Engineer: The target is a probable nicotinate-nucleotide adenylyltransferase from a Lachnospiraceae bacterium.

Target sequence: MFVSGKQGGNRTMDKKKVGILGGTFDPVHLGHLILAENAYSQFGLDVVLLMPSGNPPHKSAGEITSKEHRNTMVQLAIDDNRHLKLSVFEQERDGYIYTADTLKLLRENNEDCDYYFIVGGDALMSMDKWYHPERIFAQAVVLAAVRDDVDDVALKERAEFYKQNYNADVRLLKIPAVEISSSVIRDRVNAGKSIKYLVPKDVERYIYNNKLYS

Starting minibinder: GKEEIIEKAKELIREGQERFDELSKGSDDEALYYQLEGIMQYLKELMIELYKKYGDELSEEKRERAEEILEEILKAQNFEEMKALVEELLKIFS

Predicted complex (target, then binder):
């Protein structure tokens, strides 16, 4: 593990539980932090890595904020939280890296870790359309976000589908019913509208000081 | 066969273009992101297979060019770069 805060000596049965929250983080926002914190607390994780993409697949169609800016904003967002960490793992690769390969490399380099891959509920609904999703299921427990104020029957049925058809370990991650998106934030900044409380204070200041999204 | 690989690659390009277009409009849709990621990986694997199985059928000049393009595909930074390279490689095998 490139980050390992716990050592149990001869702990052959206790593995460090590491959450992975991928994304572009353009910018990181409270929705991301809520998701990561709830994954940490609900599943007894030891750390959650926020892992910004290096080469987003849609980069050429429009300019995306530099990885340096995105990394800085993530670090600012999590500075007050010891169990959330920035990981630039995917950014250190040449070209594009597929999620299953990221998880495989992490496991190969960190045999004392169990990985928990965090996705939104809408992503889980179509995960069987991803490239070889069985490779992801083989590398990690999948935590799929669901609103804690609804009984999402469709999502539960979908999780069961993956359990039965892919031998997957899929668990539901309950989160508060709050919808925040990076695209809405970018649009608000461009329109001169407030983004207060959609992002942490230091991220808000960083966005304005660097004239991002204007 | 060769034609099947070529047709599957063309299908993946069309599907990838649809997802790329939605994401380029500013969508934060996580599902589209991962689906496009997967399409790119499929394209890489199909082009590796195409070259491995049928590269020896090409003239030496075409084989060298195909190998160069394949190496660029494996290093492609985004979908539009990969699409252009894949289309060029498919022409060599057509």
């Amino acid at each position: 593990m490139f980050v390992s805060g716990k050592q149990g000596g001869n702990r052959t049965m206790d593995k460090k539980k590491v959450g992975i929250l991928g994304g572009t983080f353009d910018p990181v926002h409270l929705g991301h932090l809520i998701l990561a914190e709830n994954a940490y607390s609900q599943f007894g994780l030891d750390v959650v890595l926020l892992m910004p993409s290096g080469n987003p697949p849609h980069k050429s169609a429009g300019e995306i904020t530099s990885k340096e800016h995105r990394n800085t904003m993530v670090q600012l967002a999590i500075d007050d939280n010891r169990h959330l960490k920035l990981s630039v793992f995917e950014q250190e690769r040449d070209g594009y890296i597929y999620t299953a390969d990221t998880l495989k490399l992490l496991r190969e380099n960190n045999e004392d870790c169990d990985y928990y891959f965090i996705v939104g509920g809408d992503a889980l609904m179509s995960m069987d359309k991803w490239y070889h999703p069985e490779r992801i299921f083989a590398q990690a427990v999948v935590l799929a976000a669901v609103r804690d104020d609804v009984d999402d029957v469709a999502l539960k049925e979908r999780a069961e589908f993956y359990k039965q058809n892919y031998n997957a370990d899929v668990r539901l991650l309950k989160i508060p019913a709050v919808e925040i998106s990076s695209s809405v934030i970018r649009d608000r900044v461009n329109a001169g509208k407030s983004i207060k409380y959609l992002v942490p204070k230091d991220v808000e200041r960083y966005i304005y000081n660097n004239k991002l999204y204007s | 066969g060769k034609e099947e690989i070529i047709e599957k690659a063309k299908e993946l390009i069309r599907e990838g273009q649809e997802r790329f277009d939605e994401l380029s409009k500013g969508s934060d849709d996580e599902a589209l992101y991962y689906q496009l990621e997967g399409i790119m990986q499929y394209l890489k694997e199909l082009m590796i297979e195409l070259y491995k199985k049928y590269g020896d059928e090409l003239s030496e000049e075409k084989r060298e060019r195909a190998e160069e393009i394949l190496e660029e595909i494996l290093k492609a930074q985004n979908f539009e770069e990969m699409k252009a390279l894949v289309e060029e490689l498919l022409k060599i095998f057509s």

Analyst: Every structure and binding outcome here is a computed prediction, not a measurement.

Engineer: The first step makes Y33L and Q35E in the binder's second helix. Tyr33 rests on the target's Pro57 and His58, and Gln35 hydrogen-bonds to its Ser126. Would this hurt the predicted grip?

Analyst: No, it would improve it, and this becomes the baseline. Leu33 keeps only the Pro57 contact, while Glu35 keeps the hydrogen bond and also lies against the target's Ser126 and Lys129. An acid may suit that lysine, but neither replacement is tested alone.

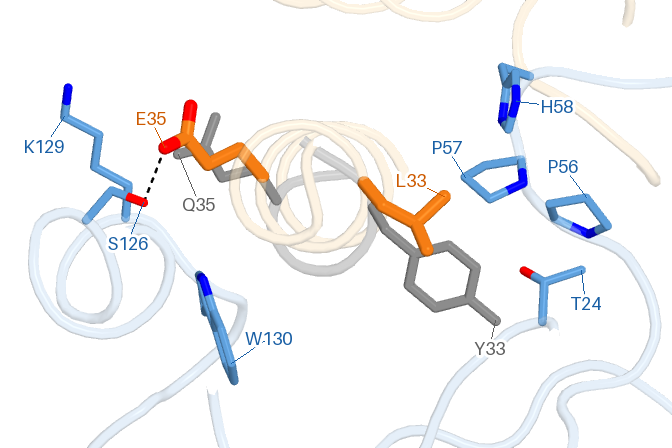
Y33L and Q35E near the target's Pro57, His58, Ser126 and Lys129, with old side chains gray, new ones orange and target residues blue. These views use one predicted model apiece and draw its polar contacts as dashes; the text counts only contacts that most of the models share.

Engineer: Next come G38E and Y42E. Gly38 grazes the target's Tyr131, while Tyr42 packs against it and hydrogen-bonds to the His132 backbone. True or false: this variant is predicted to bind less tightly.

Analyst: True, so the baseline stays. The binder shifts, neither glutamate finds a lasting contact, and the binder's Asp28 loses its bonds to the backbone of target Ser182 and Ser183. Those losses probably contribute.

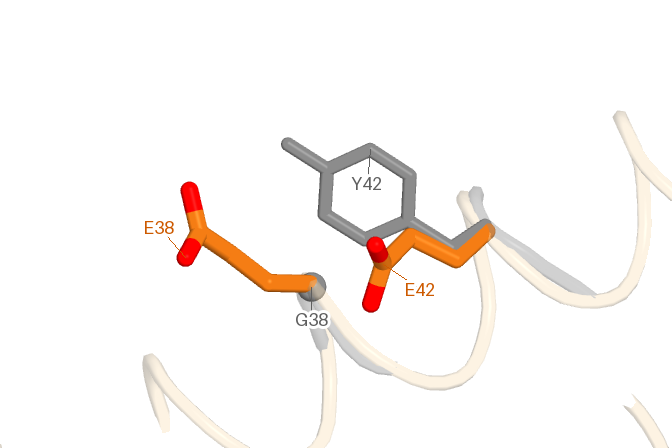
G38E and Y42E, with the old binder laid onto the new pose and no target residue near enough to draw.

Engineer: Take Q41N and Y42R. Gln41 touches the target's Tyr98 and Tyr131, and Tyr42 holds its Tyr131 and His132. Will the target be bound less tightly in the model?

Analyst: Yes, less tightly. Asn41 retains both tyrosine contacts and Arg42 still meets Tyr131, but the bond to His132 disappears, which may explain the decline.

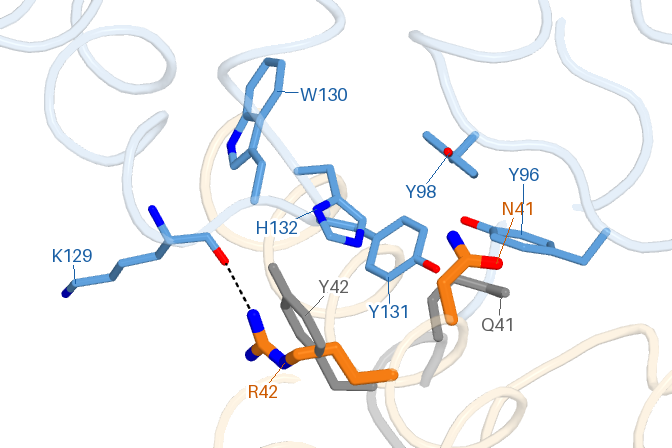
Q41N and Y42R beside the target's Tyr98, Tyr131 and His132.

Engineer: Now Y42R comes with D28K. The binder's loop residue Asp28 lies along target Ser181 to Ser183, hydrogen-bonding to the latter two serines and forming a salt bridge with Arg186. Does the pair improve or spoil predicted binding?

Analyst: It spoils it, and the model cannot place the binder reliably. Lysine would bring a positive charge toward Arg186 and cannot accept those hydrogen bonds, though Arg42 may share the blame.

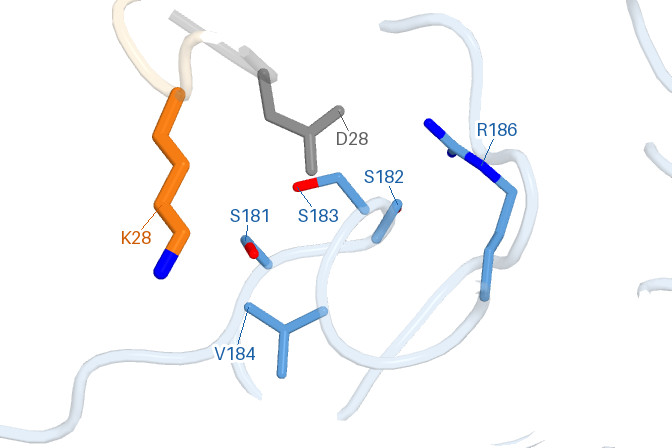
D28K by the target's Ser181, Ser182, Ser183 and Arg186.

Engineer: In the second helix, Glu37 leans on the target's Tyr96, and Gln41 on its Tyr98 and Tyr131. Would E37K with Q41D hurt the modelled grip?

Analyst: Yes, it would weaken binding, and the pose becomes uncertain. The charge reversal at 37 could be responsible, as could an aspartate near the target's Asp101.

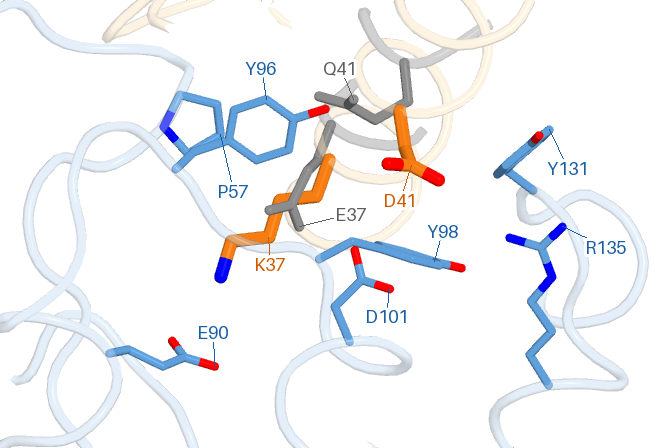
E37K and Q41D among the target's Tyr96, Tyr98, Asp101 and Tyr131.

Engineer: Consider Y34M and E35Q. Tyr34 sits against the target's Phe117 and Trp130, and Glu35 against its Ser126 and Lys129. True or false: predicted binding is weaker.

Analyst: False; it is roughly equal, and the baseline stays. Met34 reaches Trp130 but not Phe117, while Gln35 still bonds to Ser126 and touches Lys129. The binder's Glu30 lets go of target Gly120 and Ala123. Methionine may be hydrophobic enough to stand in for the ring.

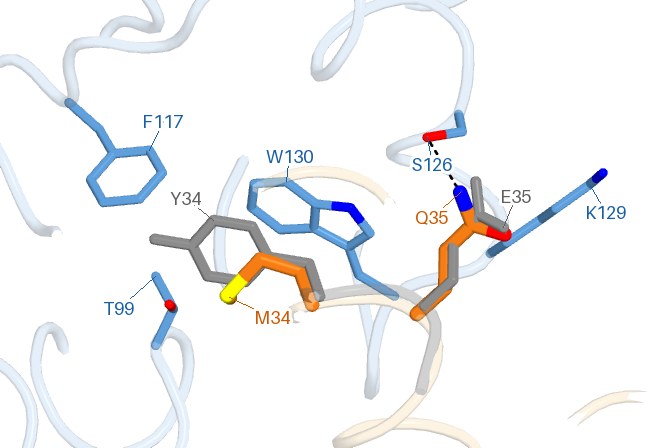
Y34M and E35Q near the target's Phe117, Ser126, Lys129 and Trp130.

Engineer: What about Y34E and L36R? Tyr34 has those two aromatic partners, and Leu36 covers the target's Pro57 and His58. Should the target be bound less tightly?

Analyst: Yes, far less tightly by prediction, with no dependable pose. Both replacements put charges against ring surfaces, where shedding water is probably costly.

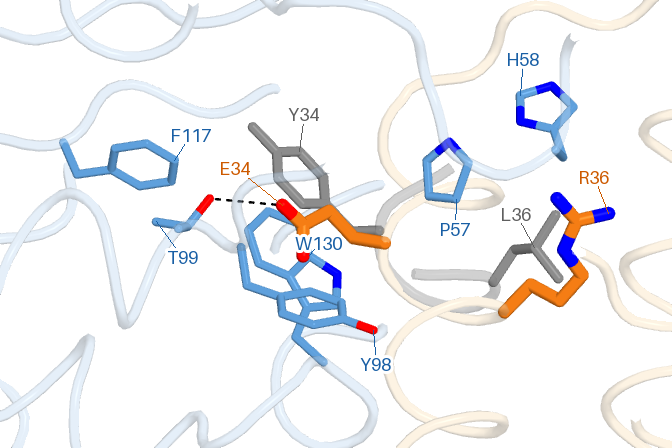
Y34E and L36R with the target's Pro57, His58, Phe117 and Trp130.

Engineer: This step pairs G38E with K44M. Gly38 only brushes the target's Tyr131, and Lys44 has no stable partner. Does that improve or spoil computed binding?

Analyst: It improves it greatly, giving a new baseline. Glu38 packs on the target's Trp130 and Tyr131 and hydrogen-bonds to the backbone of Tyr131 and His132. Met44 settles on target Tyr98, and the binder's first helix engages Tyr131 through Lys8, Leu12 and Glu15. A carboxylate suits backbone amides and methionine suits an aromatic face, so both may help. Glu38 found no hold in step two, so its value apparently depends on its neighbors.

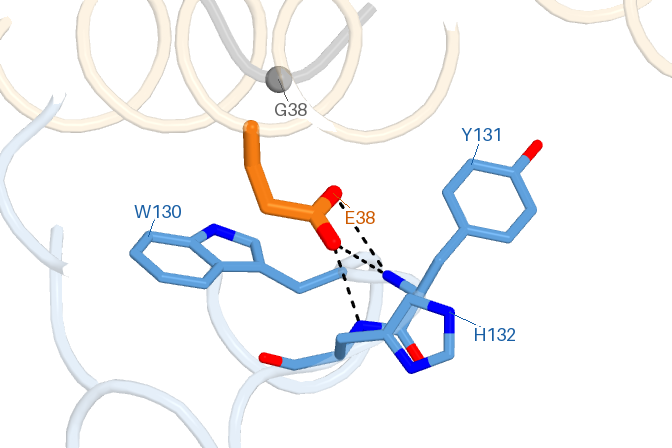
G38E beside the target's Trp130, Tyr131 and His132.

Engineer: Next are G26S and Q41W. Gly26, in a binder loop, skims the target's Ser183, while Gln41 now touches its Tyr98 and hydrogen-bonds to its Asp101. Would these hurt the predicted grip?

Analyst: Yes, they would weaken it. Ser26 has no steady partner. Trp41 contacts the target's Tyr98, His132 and Arg135 but loses the Asp101 bond. Two salt bridges also go, from binder Asp28 to Arg186 and binder Glu45 to Arg135. The extra packing seemingly cannot repay those losses.

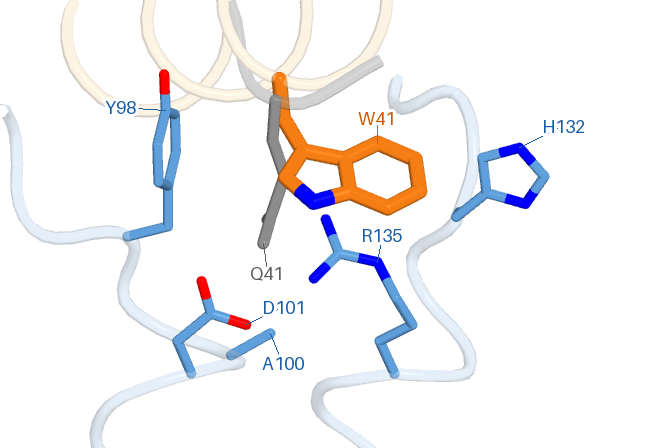
Q41W among the target's Tyr98, Asp101, His132 and Arg135.

Engineer: Now Y42E comes with L74E. Tyr42 rests on the target's Tyr131 and His132, while Leu74, in the third helix, has no regular target contact. True or false: modelled binding is weaker.

Analyst: False; it is tighter, and both replacements join the baseline. Glu42 stays against Tyr131 and hydrogen-bonds to His132, while Glu74 makes no steady contact. The new bond is a plausible cause, though an indirect effect of Glu74 is possible. Glu38 and Glu42 fared worse together in step two, so perhaps Met44 now helps hold them in position.

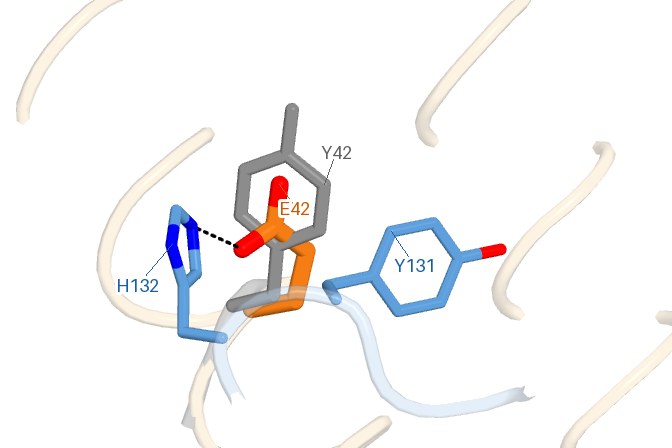
Y42E next to the target's Tyr131 and His132.

Engineer: Met40 nestles against the target's Pro57, Tyr96 and Tyr98, and Met44 against Tyr98. Is the target expected to be bound less tightly after M40F and M44W?

Analyst: Yes, much less tightly, and the binder has no convincing placement. Rigid, bulky rings probably fit poorly where flexible methionines can adapt, though either one could be the obstacle.

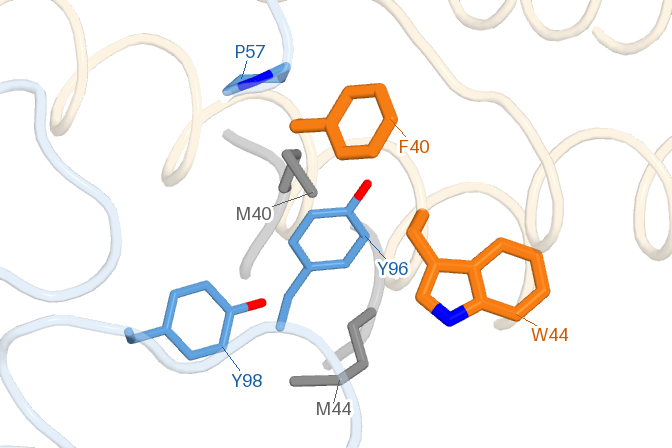
M40F and M44W at the target's Pro57, Tyr96 and Tyr98.

Engineer: Take D28Y and E37H. Asp28 bonds to the target's Ser183 and Arg186. Glu37 packs on its Tyr96 and Tyr98 and hydrogen-bonds to Tyr96 and Thr99. Do these improve or spoil predicted binding?

Analyst: They spoil it badly, leaving no trustworthy pose. Each swaps a carboxylate for a ring, likely disrupting two separate hydrogen-bond networks.

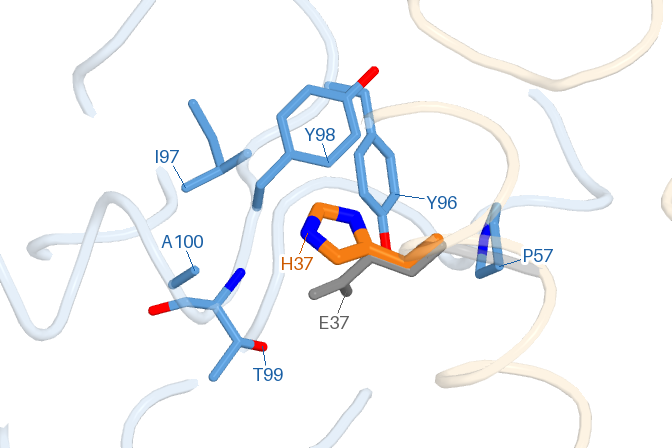
E37H near the target's Tyr96, Tyr98 and Thr99, with the variant laid onto the earlier design's pose.

Engineer: Glu42 holds the target's Tyr131 and His132, and the backbone of binder loop residue Ala76 bonds to the backbone of target Tyr96. Would E42R with A76F hurt the computed grip?

Analyst: Yes, severely, and the pose is unresolved. Arginine may forfeit the His132 bond, as it does in step three, and phenylalanine may crowd the close backbone pairing.

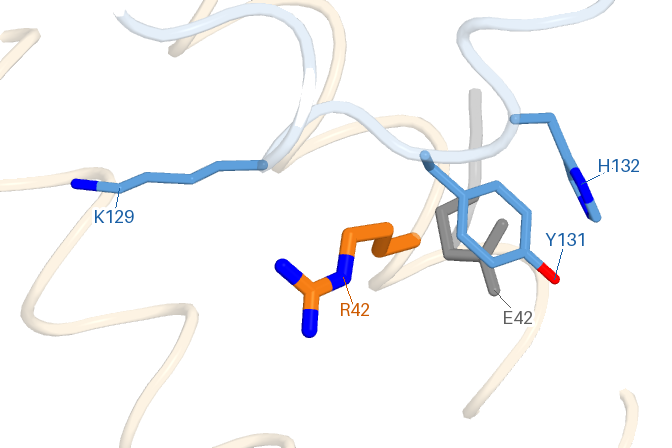
E42R by the target's Lys129, Tyr131 and His132.

Engineer: Consider Q41K and E42Y. Gln41 engages the target's Tyr98 and Asp101, and Glu42 its Tyr131 and His132. True or false: this variant should bind less tightly.

Analyst: True, the prediction is weaker. Lys41 keeps Tyr98 and forms a salt bridge with Asp101, while Tyr42 keeps Tyr131 but misses His132. That missing bond may outweigh the bridge, or lysine may itself fit less well.

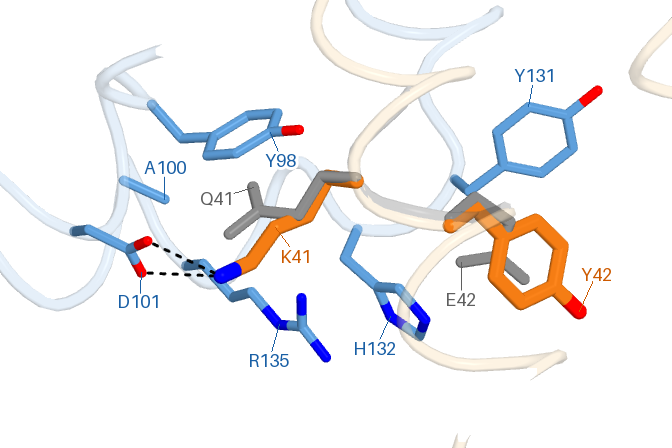
Q41K and E42Y with the target's Tyr98, Asp101, Tyr131 and His132.

Engineer: Then come E38R and F79Y. Glu38 lies on the target's Trp130 and bonds to the backbone of Tyr131 and His132. Phe79, in the fourth helix, pairs its backbone with that of target Pro57. Will the target be bound less tightly in the model?

Analyst: Yes, far less tightly. Tyr79 preserves the pairing. Arg38 packs on Trp130 and Tyr131, but its hydrogen bond goes to the target's Lys129 backbone instead, and the binder's Leu12 and Glu15 lose Tyr131. Arginine donates hydrogen bonds where glutamate accepts them, making it the likelier cause.

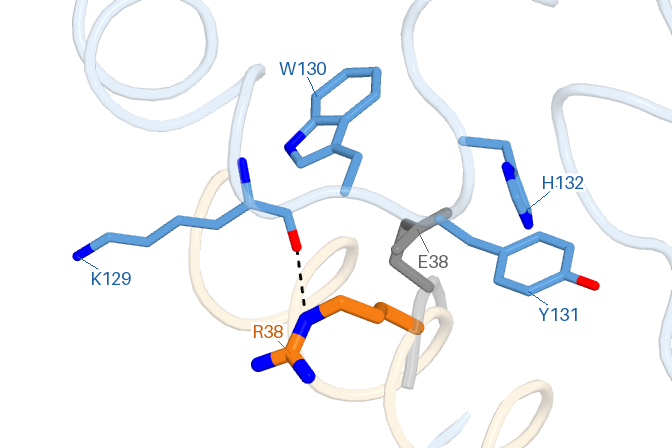
E38R beside the target's Lys129, Trp130, Tyr131 and His132.

Engineer: Which design is best overall?

Analyst: The one from step ten, carrying Y33L, Q35E, G38E, Y42E, K44M and L74E. It has a confidently modelled interface and is predicted to bind far better than the start.

Final sequence: GKEEIIEKAKELIREGQERFDELSKGSDDEALLYELEEIMQELMELMIELYKKYGDELSEEKRERAEEILEEIEKAQNFEEMKALVEELLKIFS

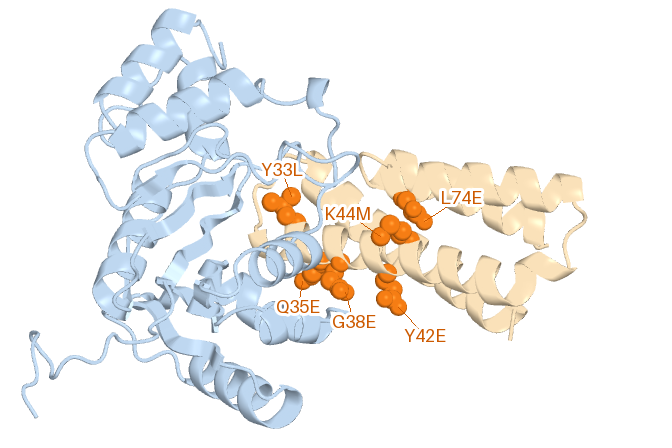
The whole final complex, with the target pale blue, the binder pale orange and side chains that differ from the start as orange spheres.

Engineer: What does this target want from a binder?

Analyst: The predictions favor acids with specific hydrogen-bond partners: binder Asp28 for target Ser183 and Arg186, Glu37 for Tyr96 and Thr99, and Glu38 and Glu42 for the Tyr131 and His132 loop, that pair succeeding here with Met44 present. Binder Gln41 suits target Asp101, and either glutamate or glutamine at 35 reaches Ser126.

They also favor hydrophobic side chains on the target's rings: binder Leu33 and Leu36 on Pro57, tyrosine or methionine at 34 on Trp130, and flexible methionines at 40 and 44 on Tyr98.

They disfavor positive charges at binder positions 28, 37, 38 and 42, charges at 34 and 36, and bulky rings at 28, 37, 40, 41, 44 and 76. Since the replacements come in pairs, each single-position preference remains an inference.